Mutations in a nanobody designed against a CARDB domain-containing protein from Longimonas

Target, a CARDB domain-containing protein from Longimonas (possibly a single domain of it): MLSLLLLGGIGVGCGSDASSRSEDIEVRNFRYVEQPNGEREFTADVHNTGSEDIPIAQIEVSLFDETGAQMGTQHIEVEDIPSNGSRSFTQALAHDGPVGQARVNSVMVP

Starting nanobody, numbered sequentially rather than by an antibody scheme: QVQLVESGGGLVQPGGSLRLSCAASGITVSSVEVGWYRQAPGKQRELVARSDTGGSTDYADSVKGRFTISRDNDKSTVYLQMNSLKPEDTAVYYCNIIYYFGGGGWARESWGQGTQVTVSS

Modelled complex:
Amino acid sequence: MLSLLLLGGIGVGCGSDASSRSEDIEVRNFRYVEQPNGEREFTADVHNTGSEDIPIAQIEVSLFDETGAQMGTQHIEVEDIPSNGSRSFTQALAHDGPVGQARVNSVMVP
Amino acid sequence: QVQLVESGGGLVQPGGSLRLSCAASGITVSSVEVGWYRQAPGKQRELVARSDTGGSTDYADSVKGRFTISRDNDKSTVYLQMNSLKPEDTAVYYCNIIYYFGGGGWARESWGQGTQVTVSS
């Protein structure tokens, strides 16, 4: 299992009314992974650049098929993200059919 | 859809050589990070060799000087040349490809089904 440090794009949900804590979350190394046994999953490192712990963050992932048409979205919850620290996640894909691309659409801190 | 098919594994005596191939379809191997991993019975999967998009390579200490990763863009194929094989190299070998997009912030990672390499006298 190889961890790569990459900077990801972060979308703030619903314009200017999003929590300022959401702006502290960076999703790094986001990957759509197809395992040898056929399992399909998402992985990433969720980094909190802020000075306060974040008890929970919700990451919305948009899924697109091989033609570029949107297939749906999936929400991923990540808990206990320490200030100036990171939390990794692995989450099974909850969608059928071939995935061409997946993107982090937004991050929300309730 | 990306598909990876490994071949070239088999039974070989200590000191022998094998060349593993990983045929990739649905992706251009010149634009991706490629790698070989292996998993022996009862052990965790470990990195063997990896080549980034810029062509820099990284090898596990246990295989340095004996194994060489390479790619042939015209054939969309990644290779692992394995020389001076030892019984400790016995494992299932997996091809791995990571395709980066969005300026490197997002990636698709694919694994092959694996090919068995057995080194025994």
């Amino acid at each position: 299992m190889l961890s790569l440090l990459l900077l990801g794009g972060i979308g703030v949900g619903c314009g200017s009314d999003a929590s300022s804590r959401s702006e502290d979350i960076e999703v790094r190394n986001f990957r759509y992974v197809e395992q040898p046994n056929g399992e399909r999953e998402f992985t990433a490192d969720v980094h909190n650049t802020g000075s306060e712990d974040i008890p929970i963050a919700q990451i919305e992932v948009s899924l697109f098929d091989e033609t570029g048409a949107q297939m749906g979205t999936q929400h991923i919850e990540v808990e206990d993200i320490p200030s100036n620290g990171s939390r990794s996640f692995t989450q099974a894909l909850a969608h059928d059919g071939p995935v061409g691309q997946a993107r982090v659409n937004s991050v929300m801190v309730p | 859809q990306v598909q990876l098919v490994e071949s070239g594994g088999g039974l070989v005596q200590p000191g022998g050589s094998l060349r593993l191939s990983c045929a990739a379809s649905g992706i251009t191997v010149s634009s991706v990070e490629v790698g070989w991993y292996r998993q022996a019975p009862g052990k965790q999967r470990e990195l063997v060799a990896r080549s980034d998009t810029g062509g820099s390579t990284d090898y596990a200490d246990s295989v340095k000087g004996r194994f060489t990763i390479s790619r042939d863009n015209d054939k969309s194929t990644v290779y692992l040349q394995m020389n001076s094989l030892k019984p400790e190299d016995t494992a299932v070998y997996y091809c791995n490809i990571i395709y980066y997009f969005g300026g490197g912030g997002w990636a698709r990672e694919s694994w092959g089904q694996g090919t068995q390499v057995t080194v025994s006298s």

Nothing was tested at the bench, and all structures and effects on binding described here are computed predictions.

Trial 1. Once aspartate in place of Tyr100, serine in place of Ala107, glutamine in place of Arg108 and glycine in place of Ser110 were introduced into the binder's CDR3 loop, the predicted interaction weakened sharply. The variant could not be placed reliably on the target. In the starting design, Ala107 formed backbone hydrogen bonds with target Phe30 and Tyr32, while Arg108 lay against target Tyr32, made a salt bridge with Glu34 and hydrogen-bonded to the Val99 backbone. Binder Tyr100 and Ser110 only grazed the target. Losing the arginine's charge was a plausible cause, but the four effects could not be separated.

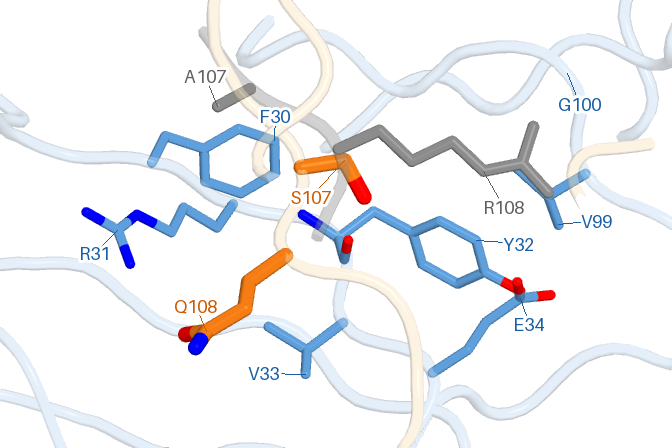
Glutamine in place of Arg108 and serine in place of Ala107, overlaid on the earlier pose near target Phe30, Tyr32, Glu34 and Val99, with old side chains gray, new ones orange and target residues blue. In every panel, a dashed line is a polar contact in that particular model; the text goes by what most predictions agree on, which may be fewer bonds.

Trial 2. Predicted binding with glutamate in place of Gly102, in CDR3, improved. Neither residue made a persistent contact with the target, but binder Trp106, already resting on target Phe30, gained packing against Tyr32 and Gly100. Replacing a flexible glycine may have favored a loop shape that seated the tryptophan better. This variant became the running best.

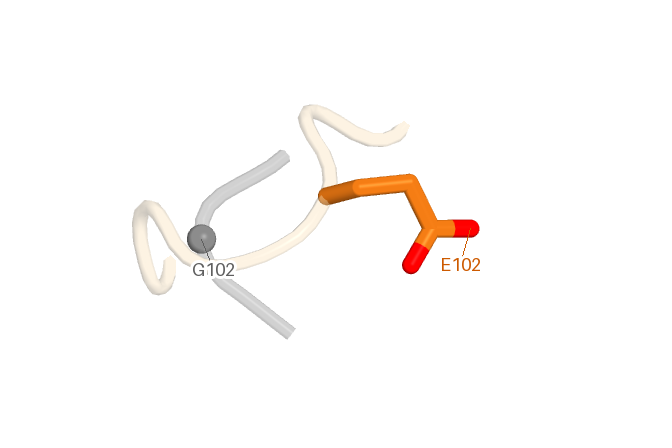
Glutamate in place of Gly102, with no target residue near enough to show.

Trial 3. For tyrosine in place of both Phe101 and Trp106, glycine in place of Arg108 and glutamate in place of Ser110, the takeaway was that predicted binding deteriorated severely. No dependable pose emerged. Binder Trp106 had covered target Phe30, Tyr32, Gly100 and Gln101, whereas binder Phe101 had only brushed Gln101. Both Arg108 and Ser110 had engaged target Glu34, so the mutations removed a positive charge beside that acid and added a negative one. Repulsion may have contributed, although no mutation was isolated.

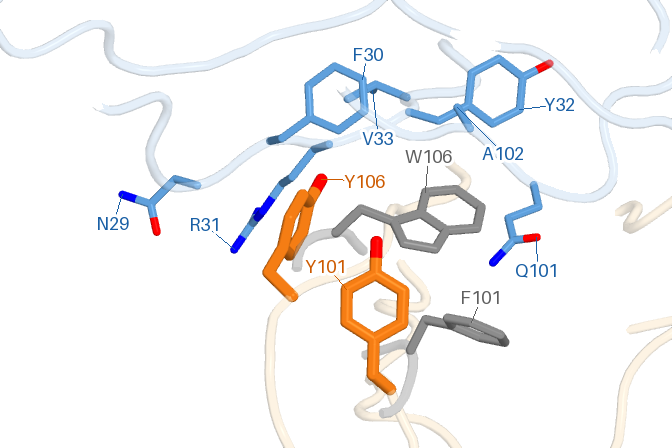
Tyrosine in place of Phe101 and Trp106, overlaid on the earlier pose near target Phe30, Tyr32, Gln101 and Ala102.

Trial 4. In the computational screen, leucine in place of Phe101 was predicted to weaken binding greatly. The complex no longer had a well-defined arrangement. The phenylalanine's marginal contact with target Gln101 did not explain so large a loss, and its ring may instead have supported the shape of CDR3.

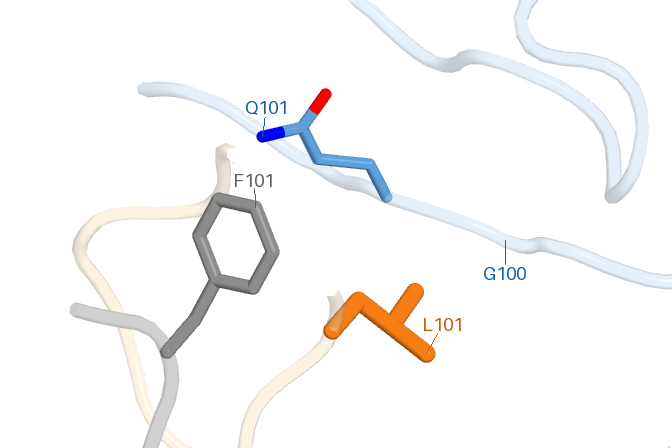
Leucine in place of Phe101, overlaid on the earlier pose beside target Gly100 and Gln101.

Trial 5. For the variant with glutamine in place of Arg108, the modelled interface bound far worse. Glutamine still packed against target Tyr32, but the salt bridge to Glu34 and the hydrogen bond to the Val99 backbone disappeared, and binder Trp106 lost contact with target Gly100. Packing alone therefore seemed insufficient here. Arginine's long side chain can lie along an aromatic ring while its charged tip reaches both an acid and a backbone carbonyl, which the shorter, neutral glutamine did not do.

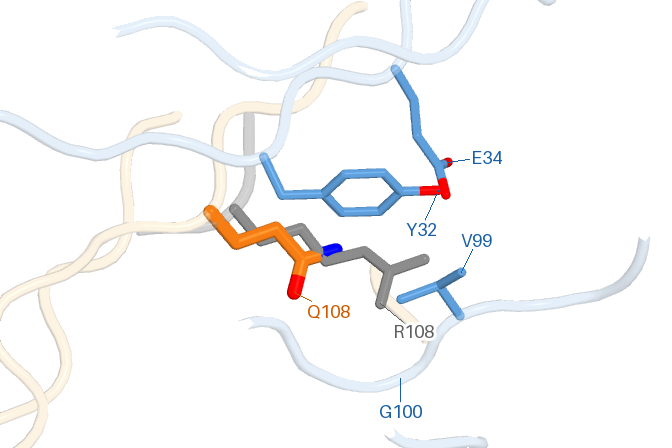
Glutamine in place of Arg108, with target Tyr32, Glu34, Val99 and Gly100.

Trial 6. Once arginine in place of Tyr100, alanine in place of Gly105, leucine in place of Trp106 and serine in place of Arg108 were introduced, the predicted interaction became much weaker. No credible docking arrangement was found. Binder Tyr100 and Gly105 had been only fleetingly in touch with target Arg31 and Phe30, respectively. The other two mutations removed the broad tryptophan ring and the arginine's polar contacts, making them the likelier, though unproven, causes.

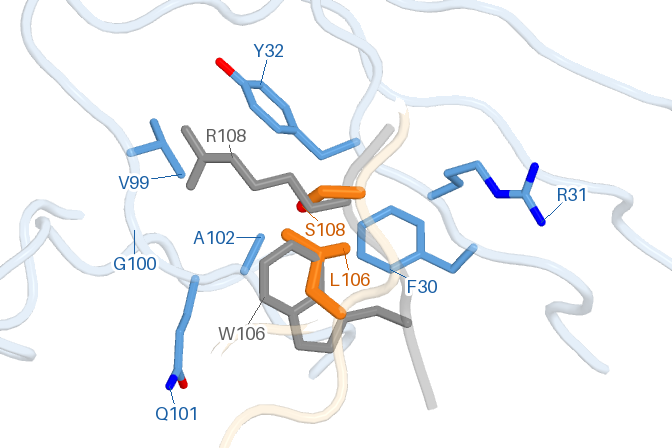
Leucine in place of Trp106 and serine in place of Arg108, near target Phe30, Tyr32, Val99 and Gln101.

Trial 7. Predicted binding with methionine in place of Glu109 worsened drastically, and the binder's position became uncertain. The glutamate had formed a salt bridge with target Arg31 and packed against Val33, while its backbone hydrogen-bonded to those of Tyr32 and Glu34, as in a β-sheet. Methionine could in principle supply the packing and backbone bonds but not the charge, which suggested that the salt bridge helped hold this pairing in place.

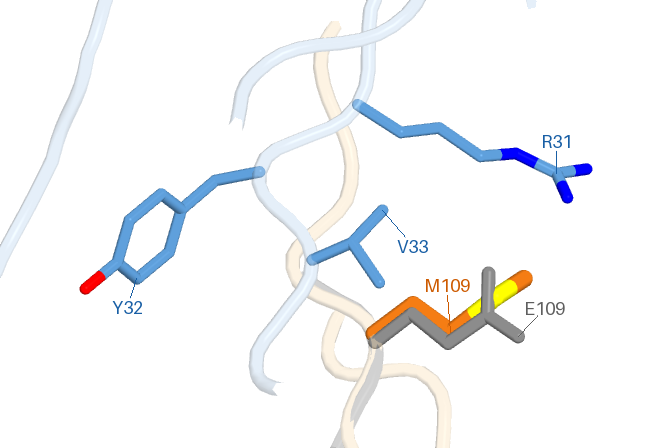
Methionine in place of Glu109, with target Arg31, Tyr32 and Val33.

Trial 8. The takeaway for aspartate in place of Glu109 was that computed binding deteriorated steeply. Again there was no trustworthy pose, although the negative charge was retained. Aspartate is one methylene shorter and less suited to β-strands, so reach toward target Arg31 or backbone preference may have mattered alongside charge.

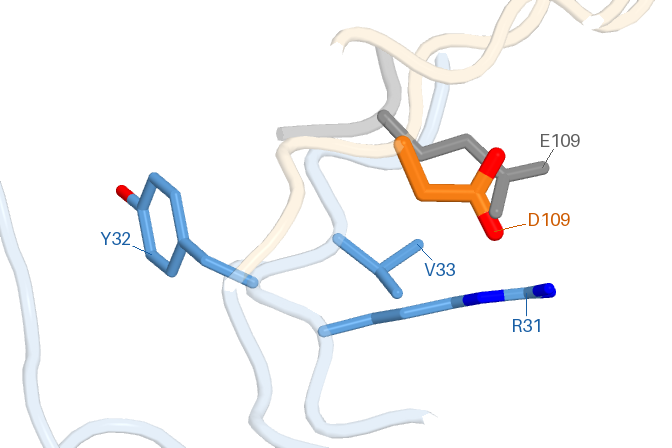
Aspartate in place of Glu109, with target Arg31, Tyr32 and Val33.

Trial 9. In the screen, tyrosine in place of Ala107 was predicted to weaken binding by a wide margin. The variant found no settled position on the target. Alanine had contributed through its backbone, bonding to target Phe30 and Tyr32, and a bulky ring may have obstructed the close approach those bonds require.

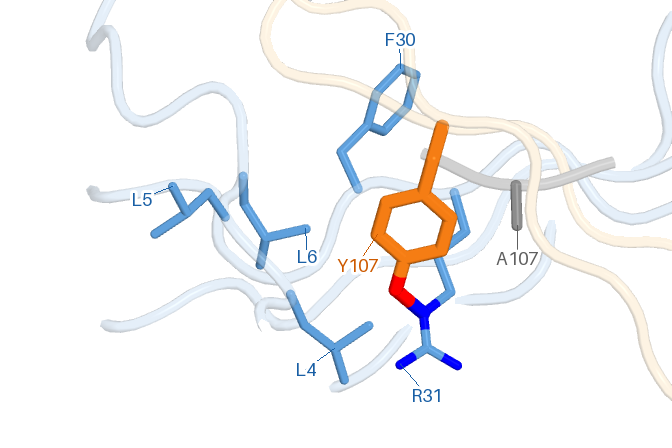
Tyrosine in place of Ala107, with target Leu4, Leu5, Leu6, Phe30 and Arg31.

Trial 10. For the variant with valine in place of Phe101, the interface was predicted to bind much worse. As with leucine, no reliable pose remained, despite how little the phenylalanine had touched target Gln101. Both aliphatic replacements were smaller and lacked a flat ring, consistent with an indirect, structural role for Phe101.

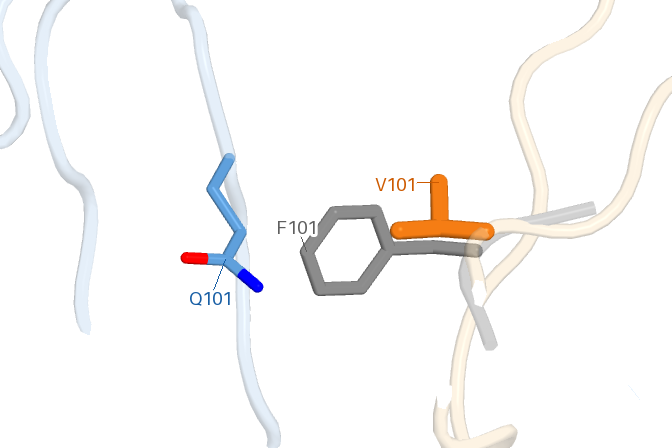
Valine in place of Phe101, beside target Gln101.

Trial 11. Once asparagine in place of Gly105 was introduced into CDR3, the predicted interaction strengthened. Glycine had grazed target Phe30, and asparagine made no lasting contact, but the neighboring contacts shifted. Binder Glu102 gained a salt bridge with target Arg103, and binder Trp106 traded target Tyr32, Gly100 and Gln101 for Arg103 and Val104. Asparagine tolerates many of the turn conformations open to glycine and may have stabilized a useful one. The running best now carried Glu102 and Asn105.

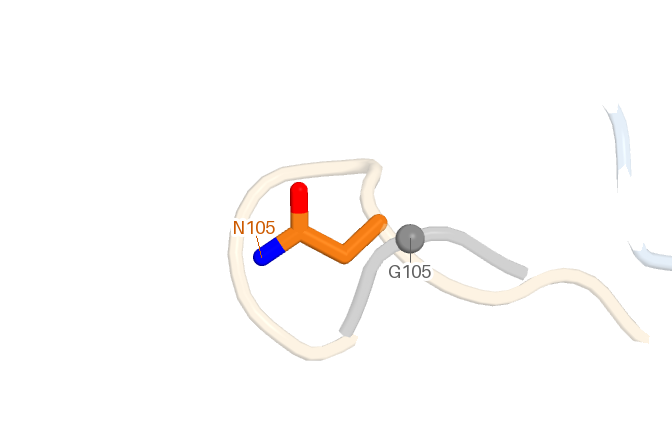
Asparagine in place of Gly105, with no target residue within drawing range.

Trial 12. Predicted binding with tryptophan in place of Ile98, histidine in place of Phe101, phenylalanine in place of Trp106 and valine in place of Glu109 worsened greatly. The binder adopted a different pose. Its Trp98 met target Tyr32, and its Phe106 packed against target Phe30, Tyr32, Phe42 and Ala102, with backbone hydrogen bonding to the last. However, binder His101 and Val109 had no stable contacts, so the salt bridge and strand pairing of Glu109 were gone. The new aromatic packing apparently did not compensate.

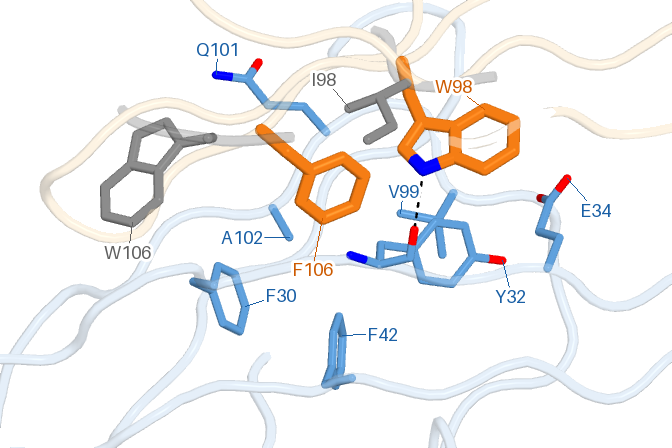
Phenylalanine in place of Trp106 and tryptophan in place of Ile98, near target Phe30, Tyr32, Phe42 and Ala102.

Trial 13. For asparagine in place of Gly104, the takeaway was that predicted binding deteriorated. Neither version of this CDR3 residue steadily touched the target. Binder Ala107 regained backbone hydrogen bonding with target Phe30, while binder Arg108 lost a salt bridge it had been making with target Glu66. These offsetting changes did not clearly explain the decline, and the mutation was not kept.

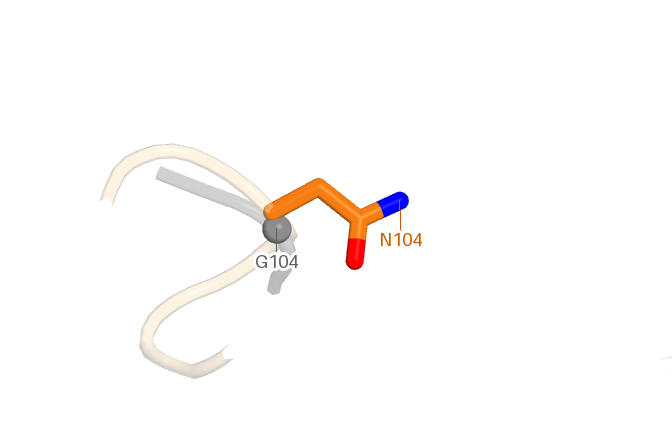
Asparagine in place of Gly104, with no target residue close enough to appear.

Trial 14. In the screen, lysine in place of Glu102 was predicted to weaken binding substantially. The glutamate's packing and salt bridge with target Arg103 vanished, and lysine found no partner. Binder Phe101 left target Gln101, and Trp106 shifted from target Arg103 and Val104 back to Tyr32, Gly100 and Gln101. A positive charge was probably ill suited to a position facing an arginine.

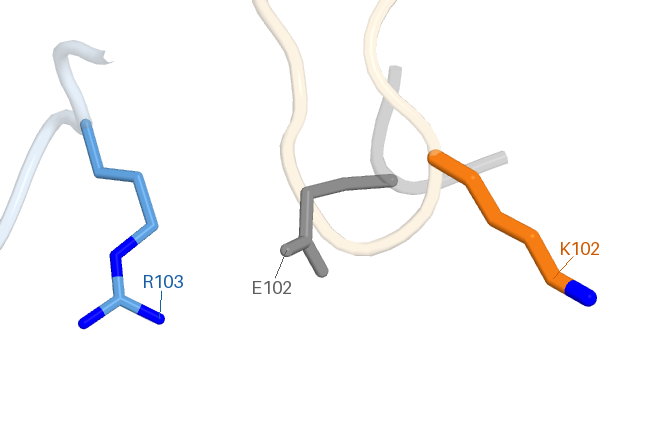
Lysine in place of Glu102, beside target Arg103.

Trial 15. For the variant with threonine in place of Phe101, leucine in place of Trp106, valine in place of Ala107 and phenylalanine in place of Glu109, the computed interface bound far worse. Its pose could not be established. The set removed two aromatic rings that packed on the target, enlarged a residue whose backbone paired with target Tyr32, and eliminated the charge facing target Arg31. Three of these positions had already been sensitive to single mutations, so no one cause stood out.

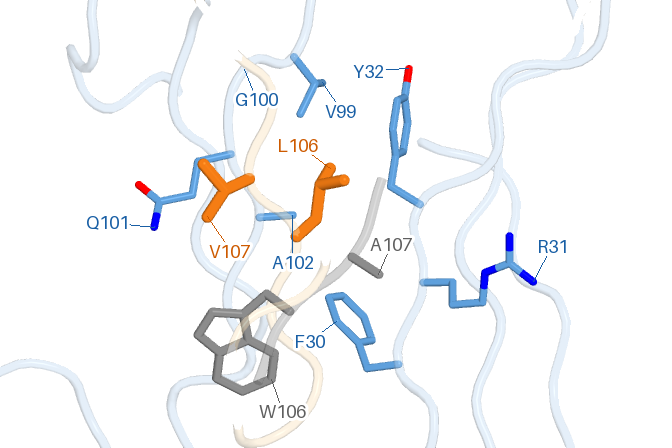
Leucine in place of Trp106 and valine in place of Ala107, near target Phe30, Tyr32, Gln101 and Ala102.

Trial 16. Once leucine in place of Glu102 was introduced, the predicted interaction weakened considerably. Leucine did not engage target Arg103. Binder Trp106 moved from target Arg103 and Val104 to Gln101 and Ala102, binder Ala107 regained its backbone bonding to target Phe30, and binder Arg108 lost its salt bridge to target Glu66. Because a neutral residue also fared poorly, the lysine result probably reflected loss of the glutamate rather than repulsion alone.

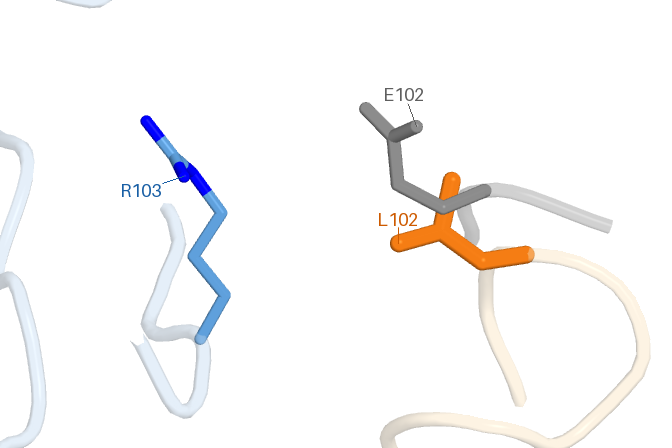
Leucine in place of Glu102, beside target Arg103.

Trial 17. Predicted binding with isoleucine in place of Ser31 and proline in place of Val32, in CDR1, plus threonine in place of Tyr99 and asparagine in place of Gly104, in CDR3, improved. None of these positions had a sustained target contact before or after. Binder framework residues Arg45 and Tyr94 recovered packing against target Pro36, which they had made in the starting design. Binder Trp106 exchanged target Arg103 and Val104 for Gln101, which binder Phe101 released. The effect was presumably indirect and could not be credited to any one mutation, particularly as Asn104 alone had been unfavorable. All four entered the running best.

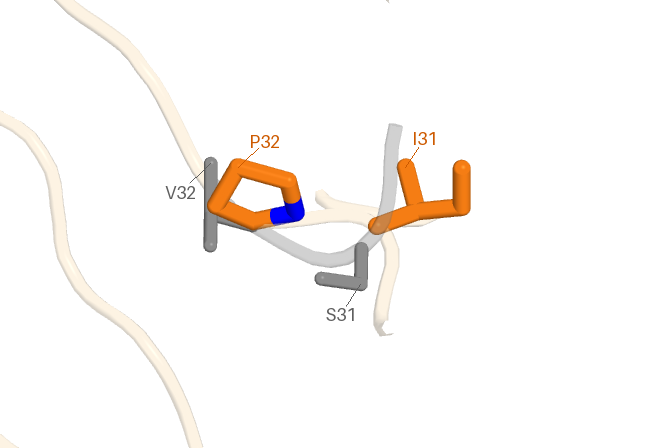
Isoleucine in place of Ser31 and proline in place of Val32, with the old binder overlaid on the new pose and no target residue near enough to show.

Trial 18. The takeaway for asparagine in place of Arg108 was that modelled binding deteriorated. Asparagine hydrogen-bonded to the backbone of target Gly100 but kept none of the arginine's contacts with target Tyr32, Glu34 and Val99. Binder Ala107 and Ser110 also lost their hydrogen bonds to target Phe30 and Glu34, respectively. Binder Trp106 returned from target Gln101 to Arg103 and Val104, and binder Phe101 regained target Gln101. As with glutamine, a neutral amide appeared unable to replace arginine's reach and charge.

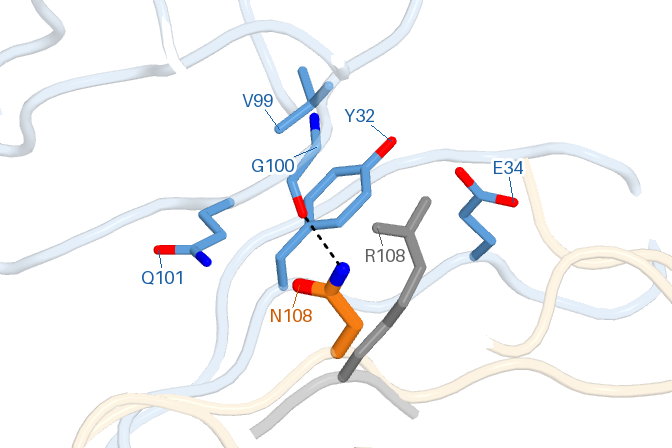
Asparagine in place of Arg108, with target Tyr32, Glu34, Val99 and Gly100.

Trial 19. In the screen, aspartate in place of Glu109, now in the updated running best, was predicted to weaken binding greatly. Unlike in trial 8, a pose was obtained, and it preserved the salt bridge to target Arg31, the packing on Val33 and the backbone bonds to Tyr32 and Glu34. The contacts therefore did not explain the loss. The shorter side chain may have made them with poorer geometry.

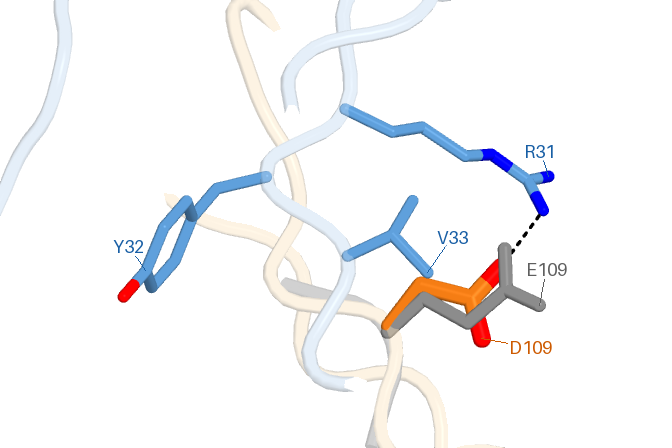
Aspartate in place of Glu109 in the updated design, with target Arg31, Tyr32 and Val33.

The best design overall came from trial 17 and carried Ile31, Pro32, Thr99, Glu102, Asn104 and Asn105. Its interface was modelled with confidence, and it was predicted to bind far better than the starting nanobody.

Final sequence: QVQLVESGGGLVQPGGSLRLSCAASGITVSIPEVGWYRQAPGKQRELVARSDTGGSTDYADSVKGRFTISRDNDKSTVYLQMNSLKPEDTAVYYCNIITYFEGNNWARESWGQGTQVTVSS

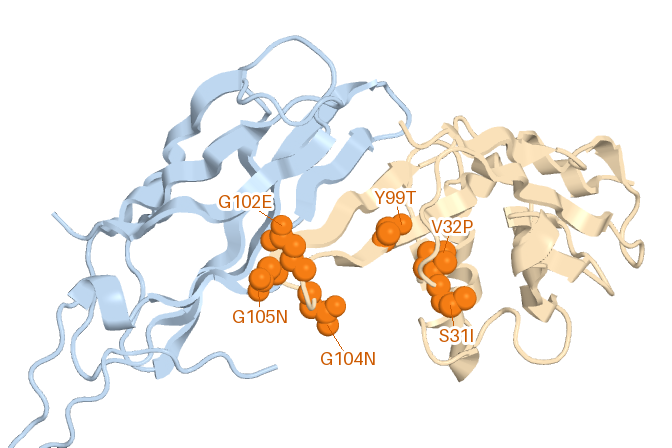
The whole final complex, with the target pale blue, the binder pale orange and side chains that differ from the start as orange spheres.

The predictions favored a binder that paired backbone to backbone with the target from Phe30 to Glu34, through Ala107, Glu109 and framework Trp111. Along that stretch they favored a small side chain at binder position 107, arginine at 108 to meet target Tyr32, Glu34 and Val99, and glutamate specifically at 109 to meet target Arg31. Binder Ser110 added a hydrogen bond to target Glu34. On one flank, binder Trp106 covered target Phe30, Gly100, Gln101 and Ala102, although it was never mutated alone. On the other, binder Arg45, Tyr94 and Trp111 packed against target Pro36, and binder Gln1 also hydrogen-bonded to target Glu66.

Around this core, the predictions favored phenylalanine at binder position 101 and glutamate at 102, which in the final model hydrogen-bonded to target Gln101 rather than pairing with Arg103. They disfavored smaller aliphatic residues at 101, lysine or leucine at 102, a bulky ring at 107, neutral amides at 108, and a shortened or uncharged side chain at 109. Every predicted gain came from loop positions with little or no direct target contact at the time, which suggested keeping the strand-pairing residues and adjusting the loops that present them.